Engineer: The target is S-adenosylmethionine decarboxylase proenzyme from Thermoprotei.

Target sequence: MMGVVSLPRVIGKQVYGSLYECDTTVLGEQKVLEQIVRKAAEEGNMTLLDVKAWKIGDGVSIVAIVLESHITIHTWPEYNFATVDVYSCGSHTDPRKAFLYIVKELKARRYTMNEADRSSEF

Starting minibinder: GKTESAVREVRAFLRFKAEQYKAMAKDDLSDLSPEDRREQKILWAEMSAGLRDFANDESFLRRNIANVGKMKKYFEENPGAYEAFLKLNS

Modelled complex:
Amino acid sequence: MMGVVSLPRVIGKQVYGSLYECDTTVLGEQKVLEQIVRKAAEEGNMTLLDVKAWKIGDGVSIVAIVLESHITIHTWPEYNFATVDVYSCGSHTDPRKAFLYIVKELKARRYTMNEADRSSEF
Amino acid sequence: GKTESAVREVRAFLRFKAEQYKAMAKDDLSDLSPEDRREQKILWAEMSAGLRDFANDESFLRRNIANVGKMKKYFEENPGAYEAFLKLNS
């Protein structure tokens, strides 16, 4: 069944949110955050291909390139605040588990968590 | 040889992912605010371009040949993605 009724679709899930009142001693530490995102990928059953990280002022931005899509973390130590975005196009993965692992490791006392189904057609 | 075959497979997978991000950047995302929608589309366009650059980066390809088995398993577990991959490489 092809062509007229539907095109091939890749189904993705995005779990994203803001983390408040985090442990500020971690939010500025690029190497620690890199290890956290590597472990988050493992917790979500994702295959890590590469991690890119850089400092912006005292904060850190991280993009983990996983086979199934990506994980991002952006931190603002001056506000004890971070944002996390976990996007996976793999039915075997658990992006919620990866997101919650990061919440735990940053010791966020409050957070928002939004879930969205994303899809793409070719 | 086997290494060059694996390099070709990694390259094809990265090109497929780049096309996926490019397709996502054209999506409606009407559930997001206009500003969030714009930011998300920019990220996806940047991911697409970056993955195409990786597909042309021999060092990156060689660092990932050990992941070919996982790429195949991903397609086995995600048949819609495999169909899209085949369409792009037909």

All structures and binding outcomes here are computed predictions rather than measurements.

What does Ala81Arg do in the binder?

Analyst: The modelled interface deteriorates, so the starting design remains our template for comparison. In helix 4, alanine only grazes target Arg9 and Val10. Arginine rests against both, but binder Tyr74 and Asn78 lose their hydrogen bonds to the target backbone at Cys89 and Ser91. The added bulk may displace them.

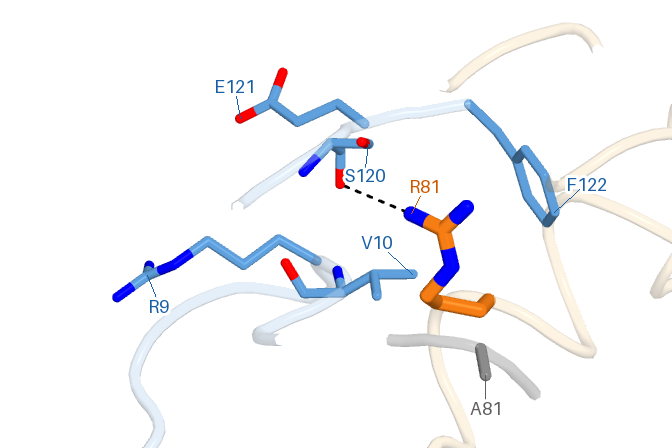
Ala81Arg near target Arg9 and Val10, with the old side chain gray, the new one orange and target residues blue. Here and below, any dashes link polar atoms that lie close in one sampled model; the text goes by what most predictions agree on, which may be fewer bonds.

Engineer: What about Gln20His/Ala23Ile in helix 1?

Analyst: The modelled interface improves, and this candidate becomes the template. Histidine keeps glutamine's contacts with target Val10 and Phe122 and adds Cys89. Alanine scarcely reaches target Ser120 and Glu121, whereas isoleucine lies against Phe122. Covering these nonpolar groups plausibly helps, though neither change can be credited separately.

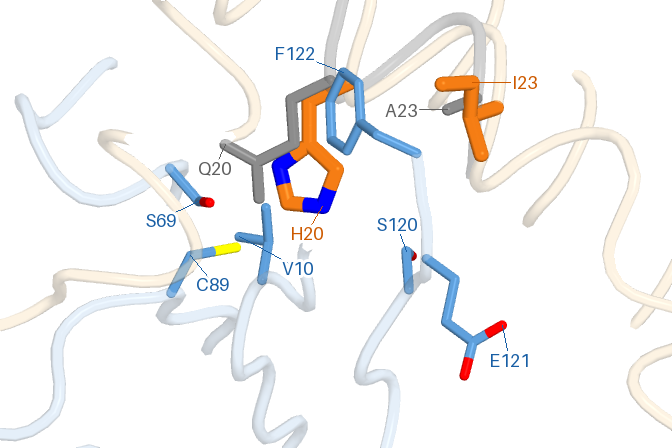
Gln20His/Ala23Ile beside target Val10, Cys89 and Phe122.

Engineer: How does Leu29Tyr/Lys70Tyr/Glu77Asp/Asn78Leu fare?

Analyst: The modelled interface deteriorates sharply. The binder cannot be placed reliably, so its new contacts are unknown. In the template, Leu29 meets target Arg118, Lys70 meets Thr47, and Glu77 and Asn78 hydrogen-bond to the target's Ser91–His92 loop. Leucine's side chain cannot form such bonds, which is one possible cause.

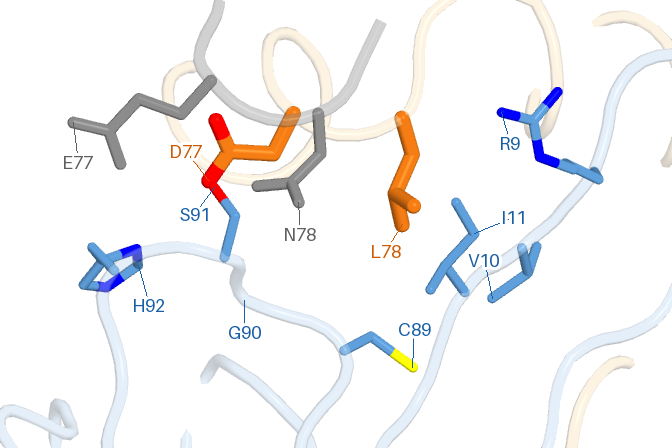
Glu77Asp/Asn78Leu near target Gly90, Ser91 and His92.

Engineer: And His20Ile/Met47Leu/Tyr74Leu/Gly80Gln?

Analyst: This candidate brings a large deterioration in the modelled interface. In helix 3, Leu74 keeps target Leu67 and Glu68 but lacks tyrosine's reach to Cys89 and Gly90. Ile20 retains only target Phe122, position 47 shifts from target Ile65 to His70, and Gln80 leans on Pro8. Losing the rings around target Cys89 may outweigh the new contacts.

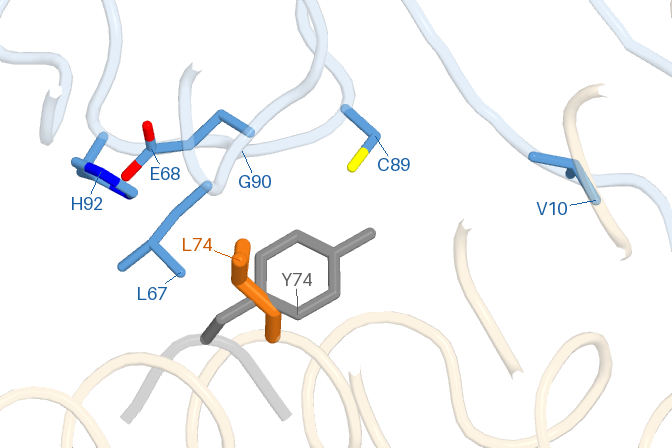
Tyr74Leu with target Leu67, Glu68, Cys89 and Gly90.

Engineer: What happens with Lys70Ile/Ala81Thr?

Analyst: The modelled interface deteriorates markedly. Ile70, in helix 3, keeps target Thr47 and adds Leu67, while Thr81 touches target Val10 as alanine does. Elsewhere, binder Tyr21 loses its hydrogen bond to the backbone of target Ser69, and Glu77 its bond to His92. The branched side chains may shift how the binder sits.

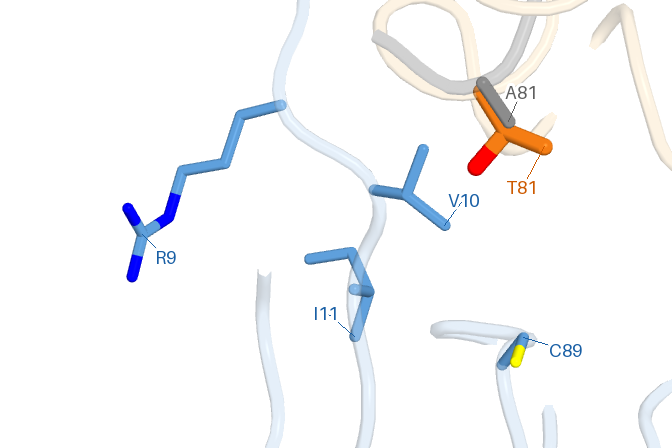
Ala81Thr beside target Arg9, Val10 and Ile11.

Engineer: Where does Gln40His/Gly80Tyr lead?

Analyst: To a much poorer modelled interface. In helix 2, position 40 trades its hydrogen bond to target Asp85 for one to Gln14, plus contact with Tyr16. Tyr80 rests on target Arg9, which glycine only brushes. Binder Tyr74 loses target Gly90 and Glu77 loses its bond to Ser91, suggesting a disturbed fit along that loop.

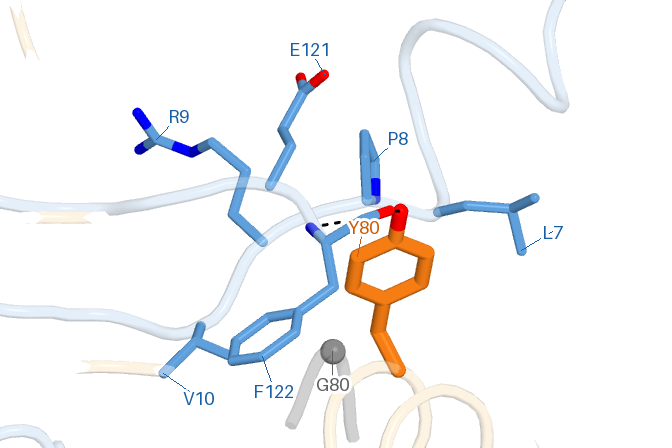
Gly80Tyr near target Pro8, Arg9 and Val10.

Engineer: What does Trp44Tyr do in helix 2?

Analyst: It improves the modelled interface and joins the template. Tryptophan makes only glancing contact with target His70 and Arg118, while tyrosine settles against His70. The smaller aromatic ring probably fits better beside that histidine.

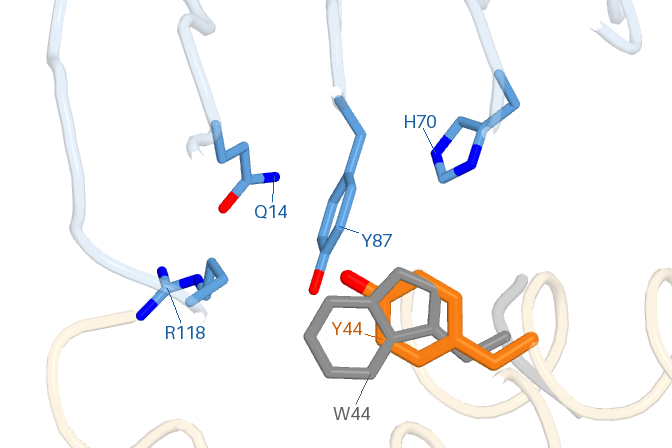
Trp44Tyr with target His70, Tyr87 and Arg118.

Engineer: How about Asp31Ala/Asn67Val/Lys70Arg/Leu88Phe?

Analyst: The modelled interface deteriorates greatly. Alanine removes the salt bridge between the binder's loop residue Asp31 and target Arg118, and nearby Leu29 and Leu32 lose contacts too. Arg70 leaves target Thr47 for Asn45 and a salt bridge with Glu68, Phe88 gains target Phe122, and position 67 stays marginal. Those gains may not repay a loosened loop.

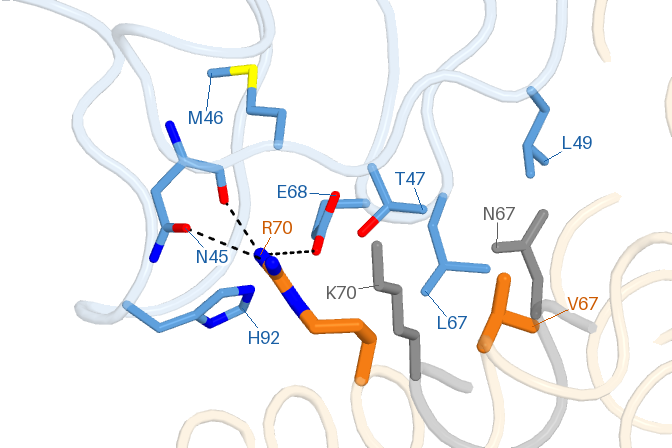
Asn67Val/Lys70Arg near target Asn45, Thr47 and Glu68.

Engineer: What comes of Tyr21Lys/Met24Arg/Glu77Ala/Asn78Lys?

Analyst: A severe deterioration of the modelled interface, with no dependable arrangement of the complex. The candidate replaces Tyr21, which nestles against and hydrogen-bonds to target Ser69 and His70, and Met24, which covers target Tyr87. It also alters the partners of target Ser91 and His92. Flexible, positively charged side chains may suit these sites poorly.

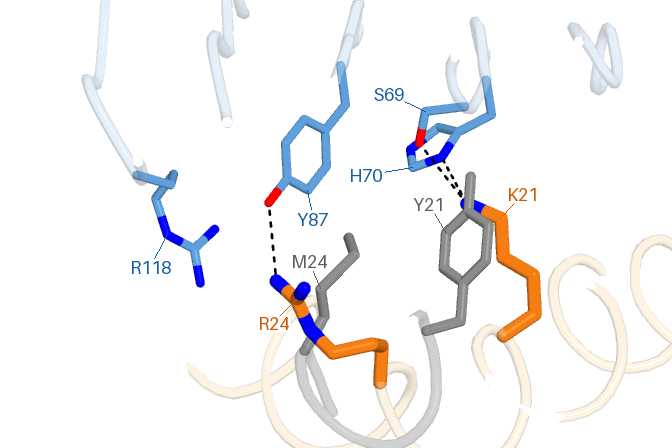
Tyr21Lys/Met24Arg beside target Ser69, His70 and Tyr87.

Engineer: And Met47Val by itself?

Analyst: The modelled interface deteriorates steeply. Both side chains reach target Ile65 from helix 2. Elsewhere some contacts form, while binder Lys87 loses a hydrogen bond to the backbone of target Phe122, so the contacts do not readily explain the drop. As the Leu47 candidate also fares badly, methionine's long, unbranched shape may matter.

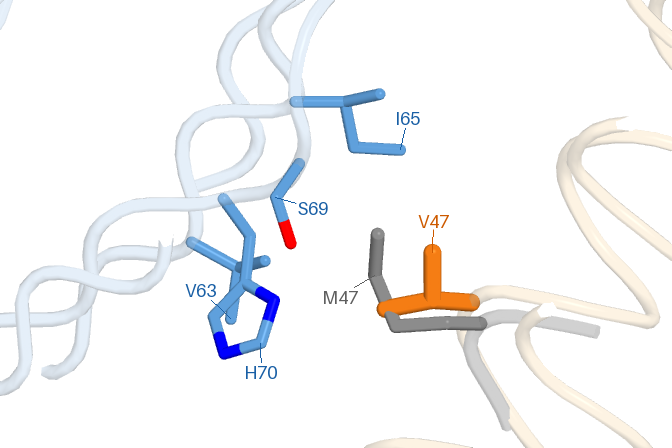
Met47Val with target Val63, Ile65 and His70.

Engineer: What is the effect of Lys17Gln in helix 1?

Analyst: The modelled interface is about the same, and the template keeps lysine. Its hydrogen bonds to the target backbone at Val66 and Leu67 give way to faint contact with Leu67 and Glu68. Binder His20 and Tyr74 also lose interactions, but new packing by Leu43 and Met47 may compensate.

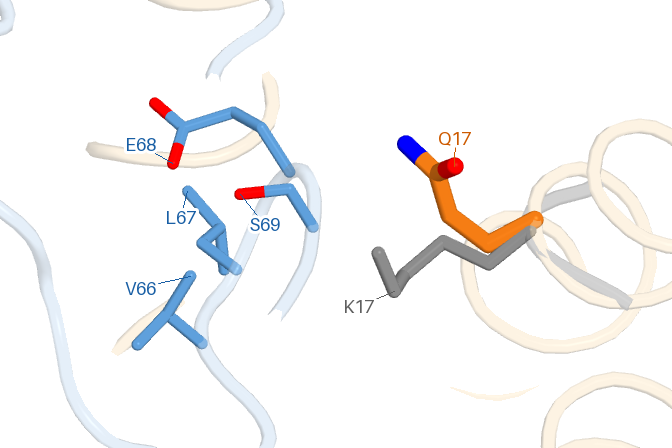
Lys17Gln near target Val66, Leu67 and Glu68.

Engineer: And Lys17Arg/Lys70Leu?

Analyst: Here the modelled interface deteriorates substantially. Arg17 bonds to the backbone of target Glu68 instead of Val66 and Leu67, and Leu70 adds target Leu67 to Thr47. Binder His20 and Tyr74 suffer the same losses as with Lys17Gln, so those alone cannot explain it. Replacing Lys70 is a recurring suspect, though arginine could contribute.

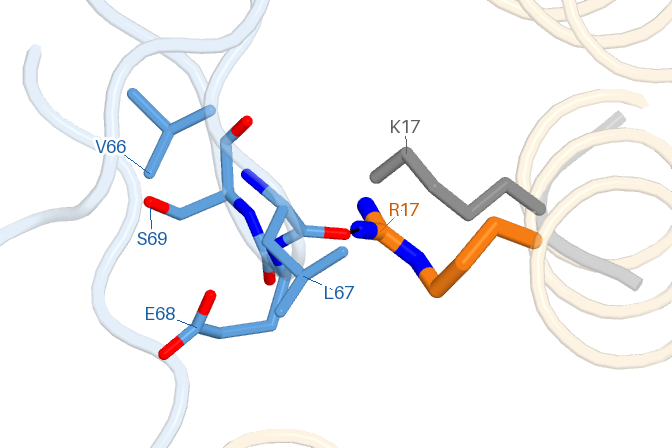
Lys17Arg beside target Val66, Leu67, Glu68 and Ser69.

Engineer: How does Tyr44Ser/Lys70Glu/Glu77His/Glu83Leu compare with the template?

Analyst: Its modelled interface is far worse. Ser44 gives up the ring contact with target His70, His77 loses the hydrogen bond to target His92, and binder Asp31's salt bridge disappears. Glu70 and Leu83 still meet target Thr47 and Pro8, respectively. Serine is probably too small to replace tyrosine, but its share is uncertain.

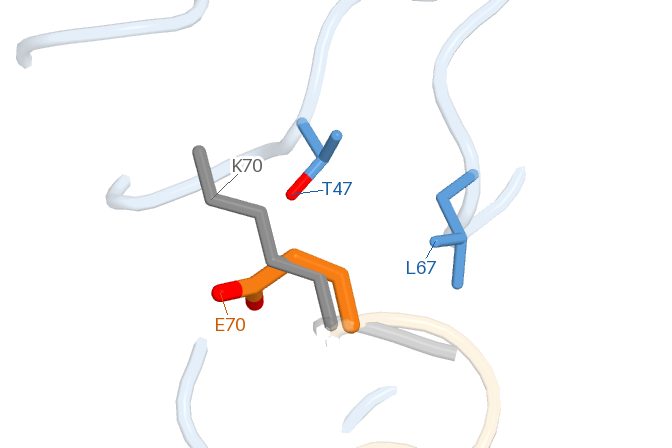
Lys70Glu with target Thr47 and Leu67.

Engineer: What about Glu77Arg/Ala81Leu?

Analyst: The modelled interface deteriorates. Arg77 lies against target His92 but lacks Glu77's hydrogen bonds to Ser91 and His92. Leu81 simply keeps alanine's contact with target Val10. As with arginine and threonine, a larger residue at 81 accompanies lost bonds to this target loop, which suggests crowding.

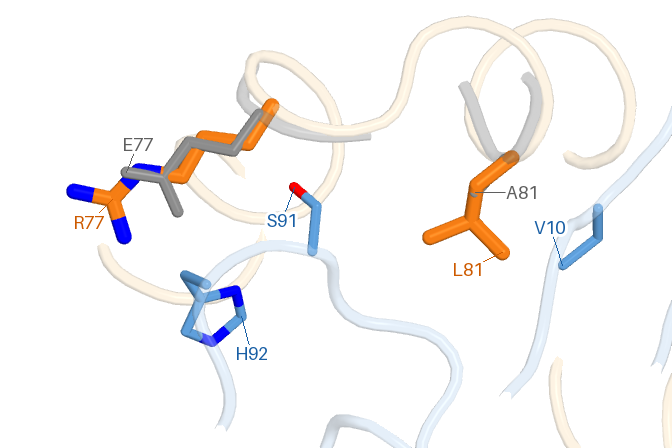
Glu77Arg/Ala81Leu near target Val10, Ser91 and His92.

Engineer: What happens with Tyr74Phe/Glu77Tyr/Asn78Asp/Tyr82Lys?

Analyst: The modelled interface improves, and all four changes enter the template. Phe74 loses the hydrogen bond to target Cys89 but preserves the packing across Leu67, Glu68, Cys89 and Gly90. Tyr77 still bonds through its backbone to target Ser91, and rests against His92 instead of bonding to it. Asp78 keeps asparagine's bonds to Ser91 and adds packing there, while position 82 makes no lasting contact either way. A closer fit to the loop may explain the shared gain.

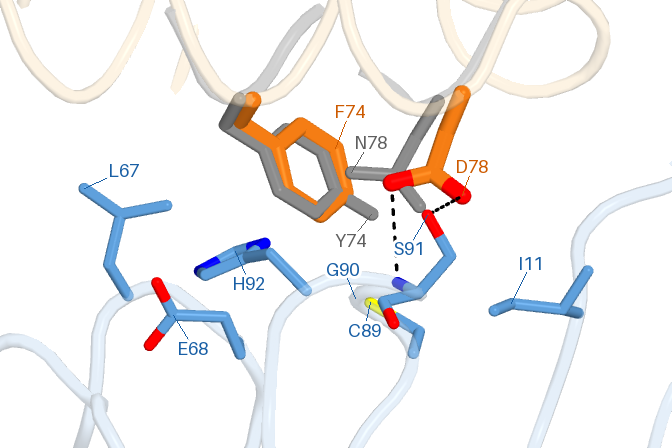
Tyr74Phe/Asn78Asp with target Leu67, Cys89, Gly90 and Ser91.

Engineer: What does Phe16Trp/Ile23Phe do in helix 1?

Analyst: It leaves the modelled interface essentially unchanged, so the template stays. Both positions still touch target Phe122, and Phe23 adds Ser120. Binder Glu19 loses target Phe122 and His20 loses Cys89, so the larger rings may merely redistribute contact.

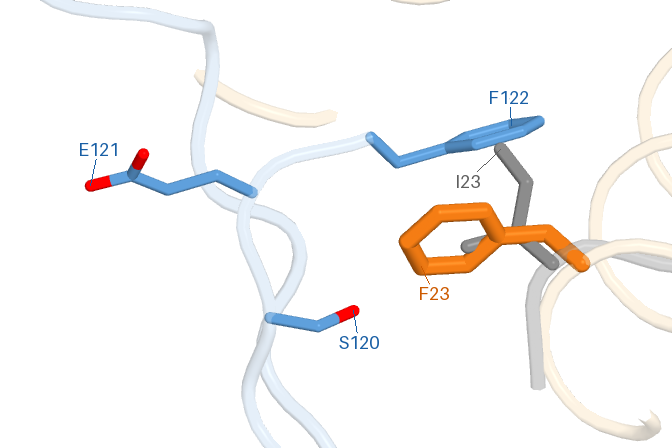
Ile23Phe beside target Ser120, Glu121 and Phe122.

Engineer: And Ala84Lys in helix 4?

Analyst: The modelled interface deteriorates sharply. Alanine sits against target Pro8 and Phe122, whereas lysine keeps only Phe122, and binder Asp78 loses its hydrogen bonds to target Ser91. A long, charged side chain probably cannot fit this nonpolar spot without moving its neighbours.

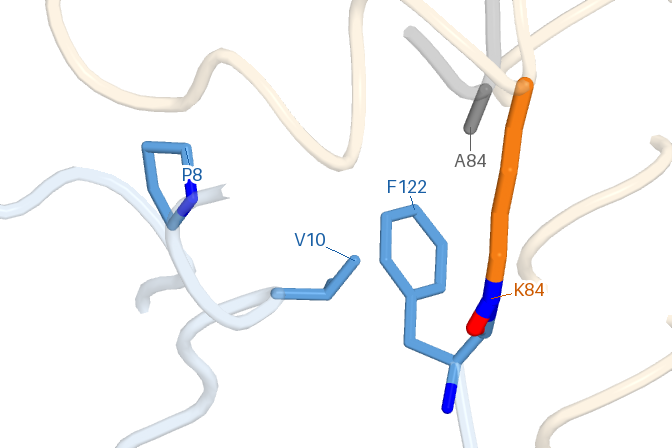
Ala84Lys with target Pro8, Val10 and Phe122.

Engineer: How does Phe16Ile/Lys17Tyr/Tyr21Leu/Ala84Phe fare?

Analyst: The modelled interface deteriorates heavily, and the binder's placement is too uncertain to read contacts. In the template, Phe16 touches target Phe122, Lys17 bonds to Ser69, and Tyr21 to Ser69 and His70. Removing those bonding groups could be responsible, as could enlarging Ala84 beside target Pro8.

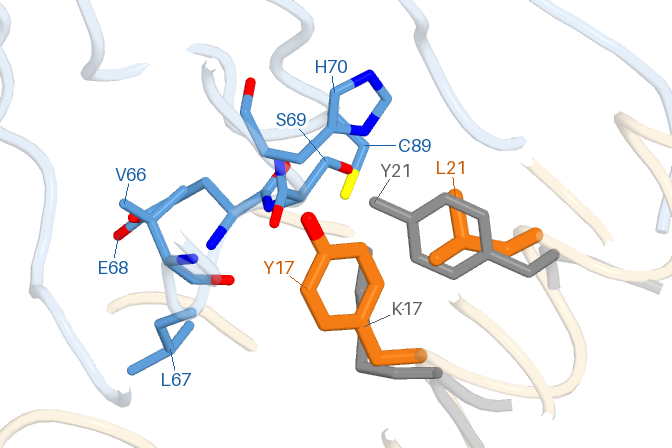
Lys17Tyr/Tyr21Leu near target Glu68, Ser69 and His70.

Engineer: Which design is best overall?

Analyst: The template carrying Gln20His/Ala23Ile/Trp44Tyr/Tyr74Phe/Glu77Tyr/Asn78Asp/Tyr82Lys. Its modelled interface improves greatly on the start and is predicted with confidence.

Final sequence: GKTESAVREVRAFLRFKAEHYKIMAKDDLSDLSPEDRREQKILYAEMSAGLRDFANDESFLRRNIANVGKMKKFFEYDPGAKEAFLKLNS

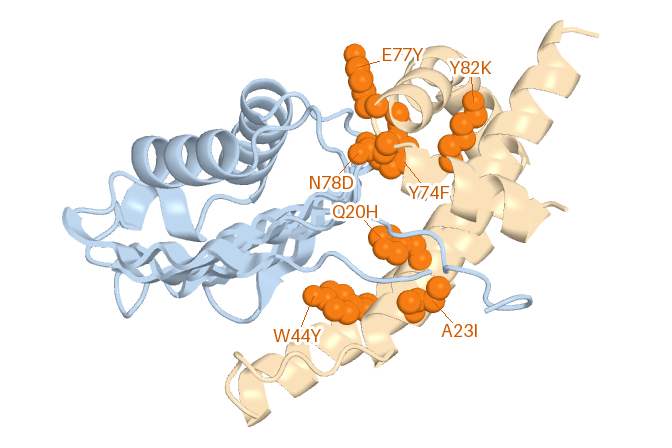
The whole final complex, with the target pale blue, the binder pale orange and side chains that differ from the start as orange spheres.

Engineer: What does this target want from a binder?

Analyst: The predictions favor well-fitted rings and nonpolar side chains, supported by polar bonds to the target's loops. Around target Ser69 and His70, that means tyrosines at binder positions 21 and 44, with Trp44Tyr the only improvement traced to a single change. Around target Val10 and Phe122, they favor His20 together with Ile23. Along target Cys89 to His92, they favor a ring at 74, whose hydroxyl appears dispensable, with Tyr77 and a short hydrogen-bonding residue such as aspartate at 78. The favored design also keeps acidic Asp31 opposite target Arg118, Gln40 bonded to Asp85, and flexible Met47 against Ile65.

They argue against valine at 47 and against enlarging Ala81 or Ala84. Every candidate replacing Tyr21, Lys70 or Gly80 also fares much worse, although always alongside other changes. Throughout, a new contact is no guarantee of better predicted binding, especially when existing bonds to the target's loops are lost.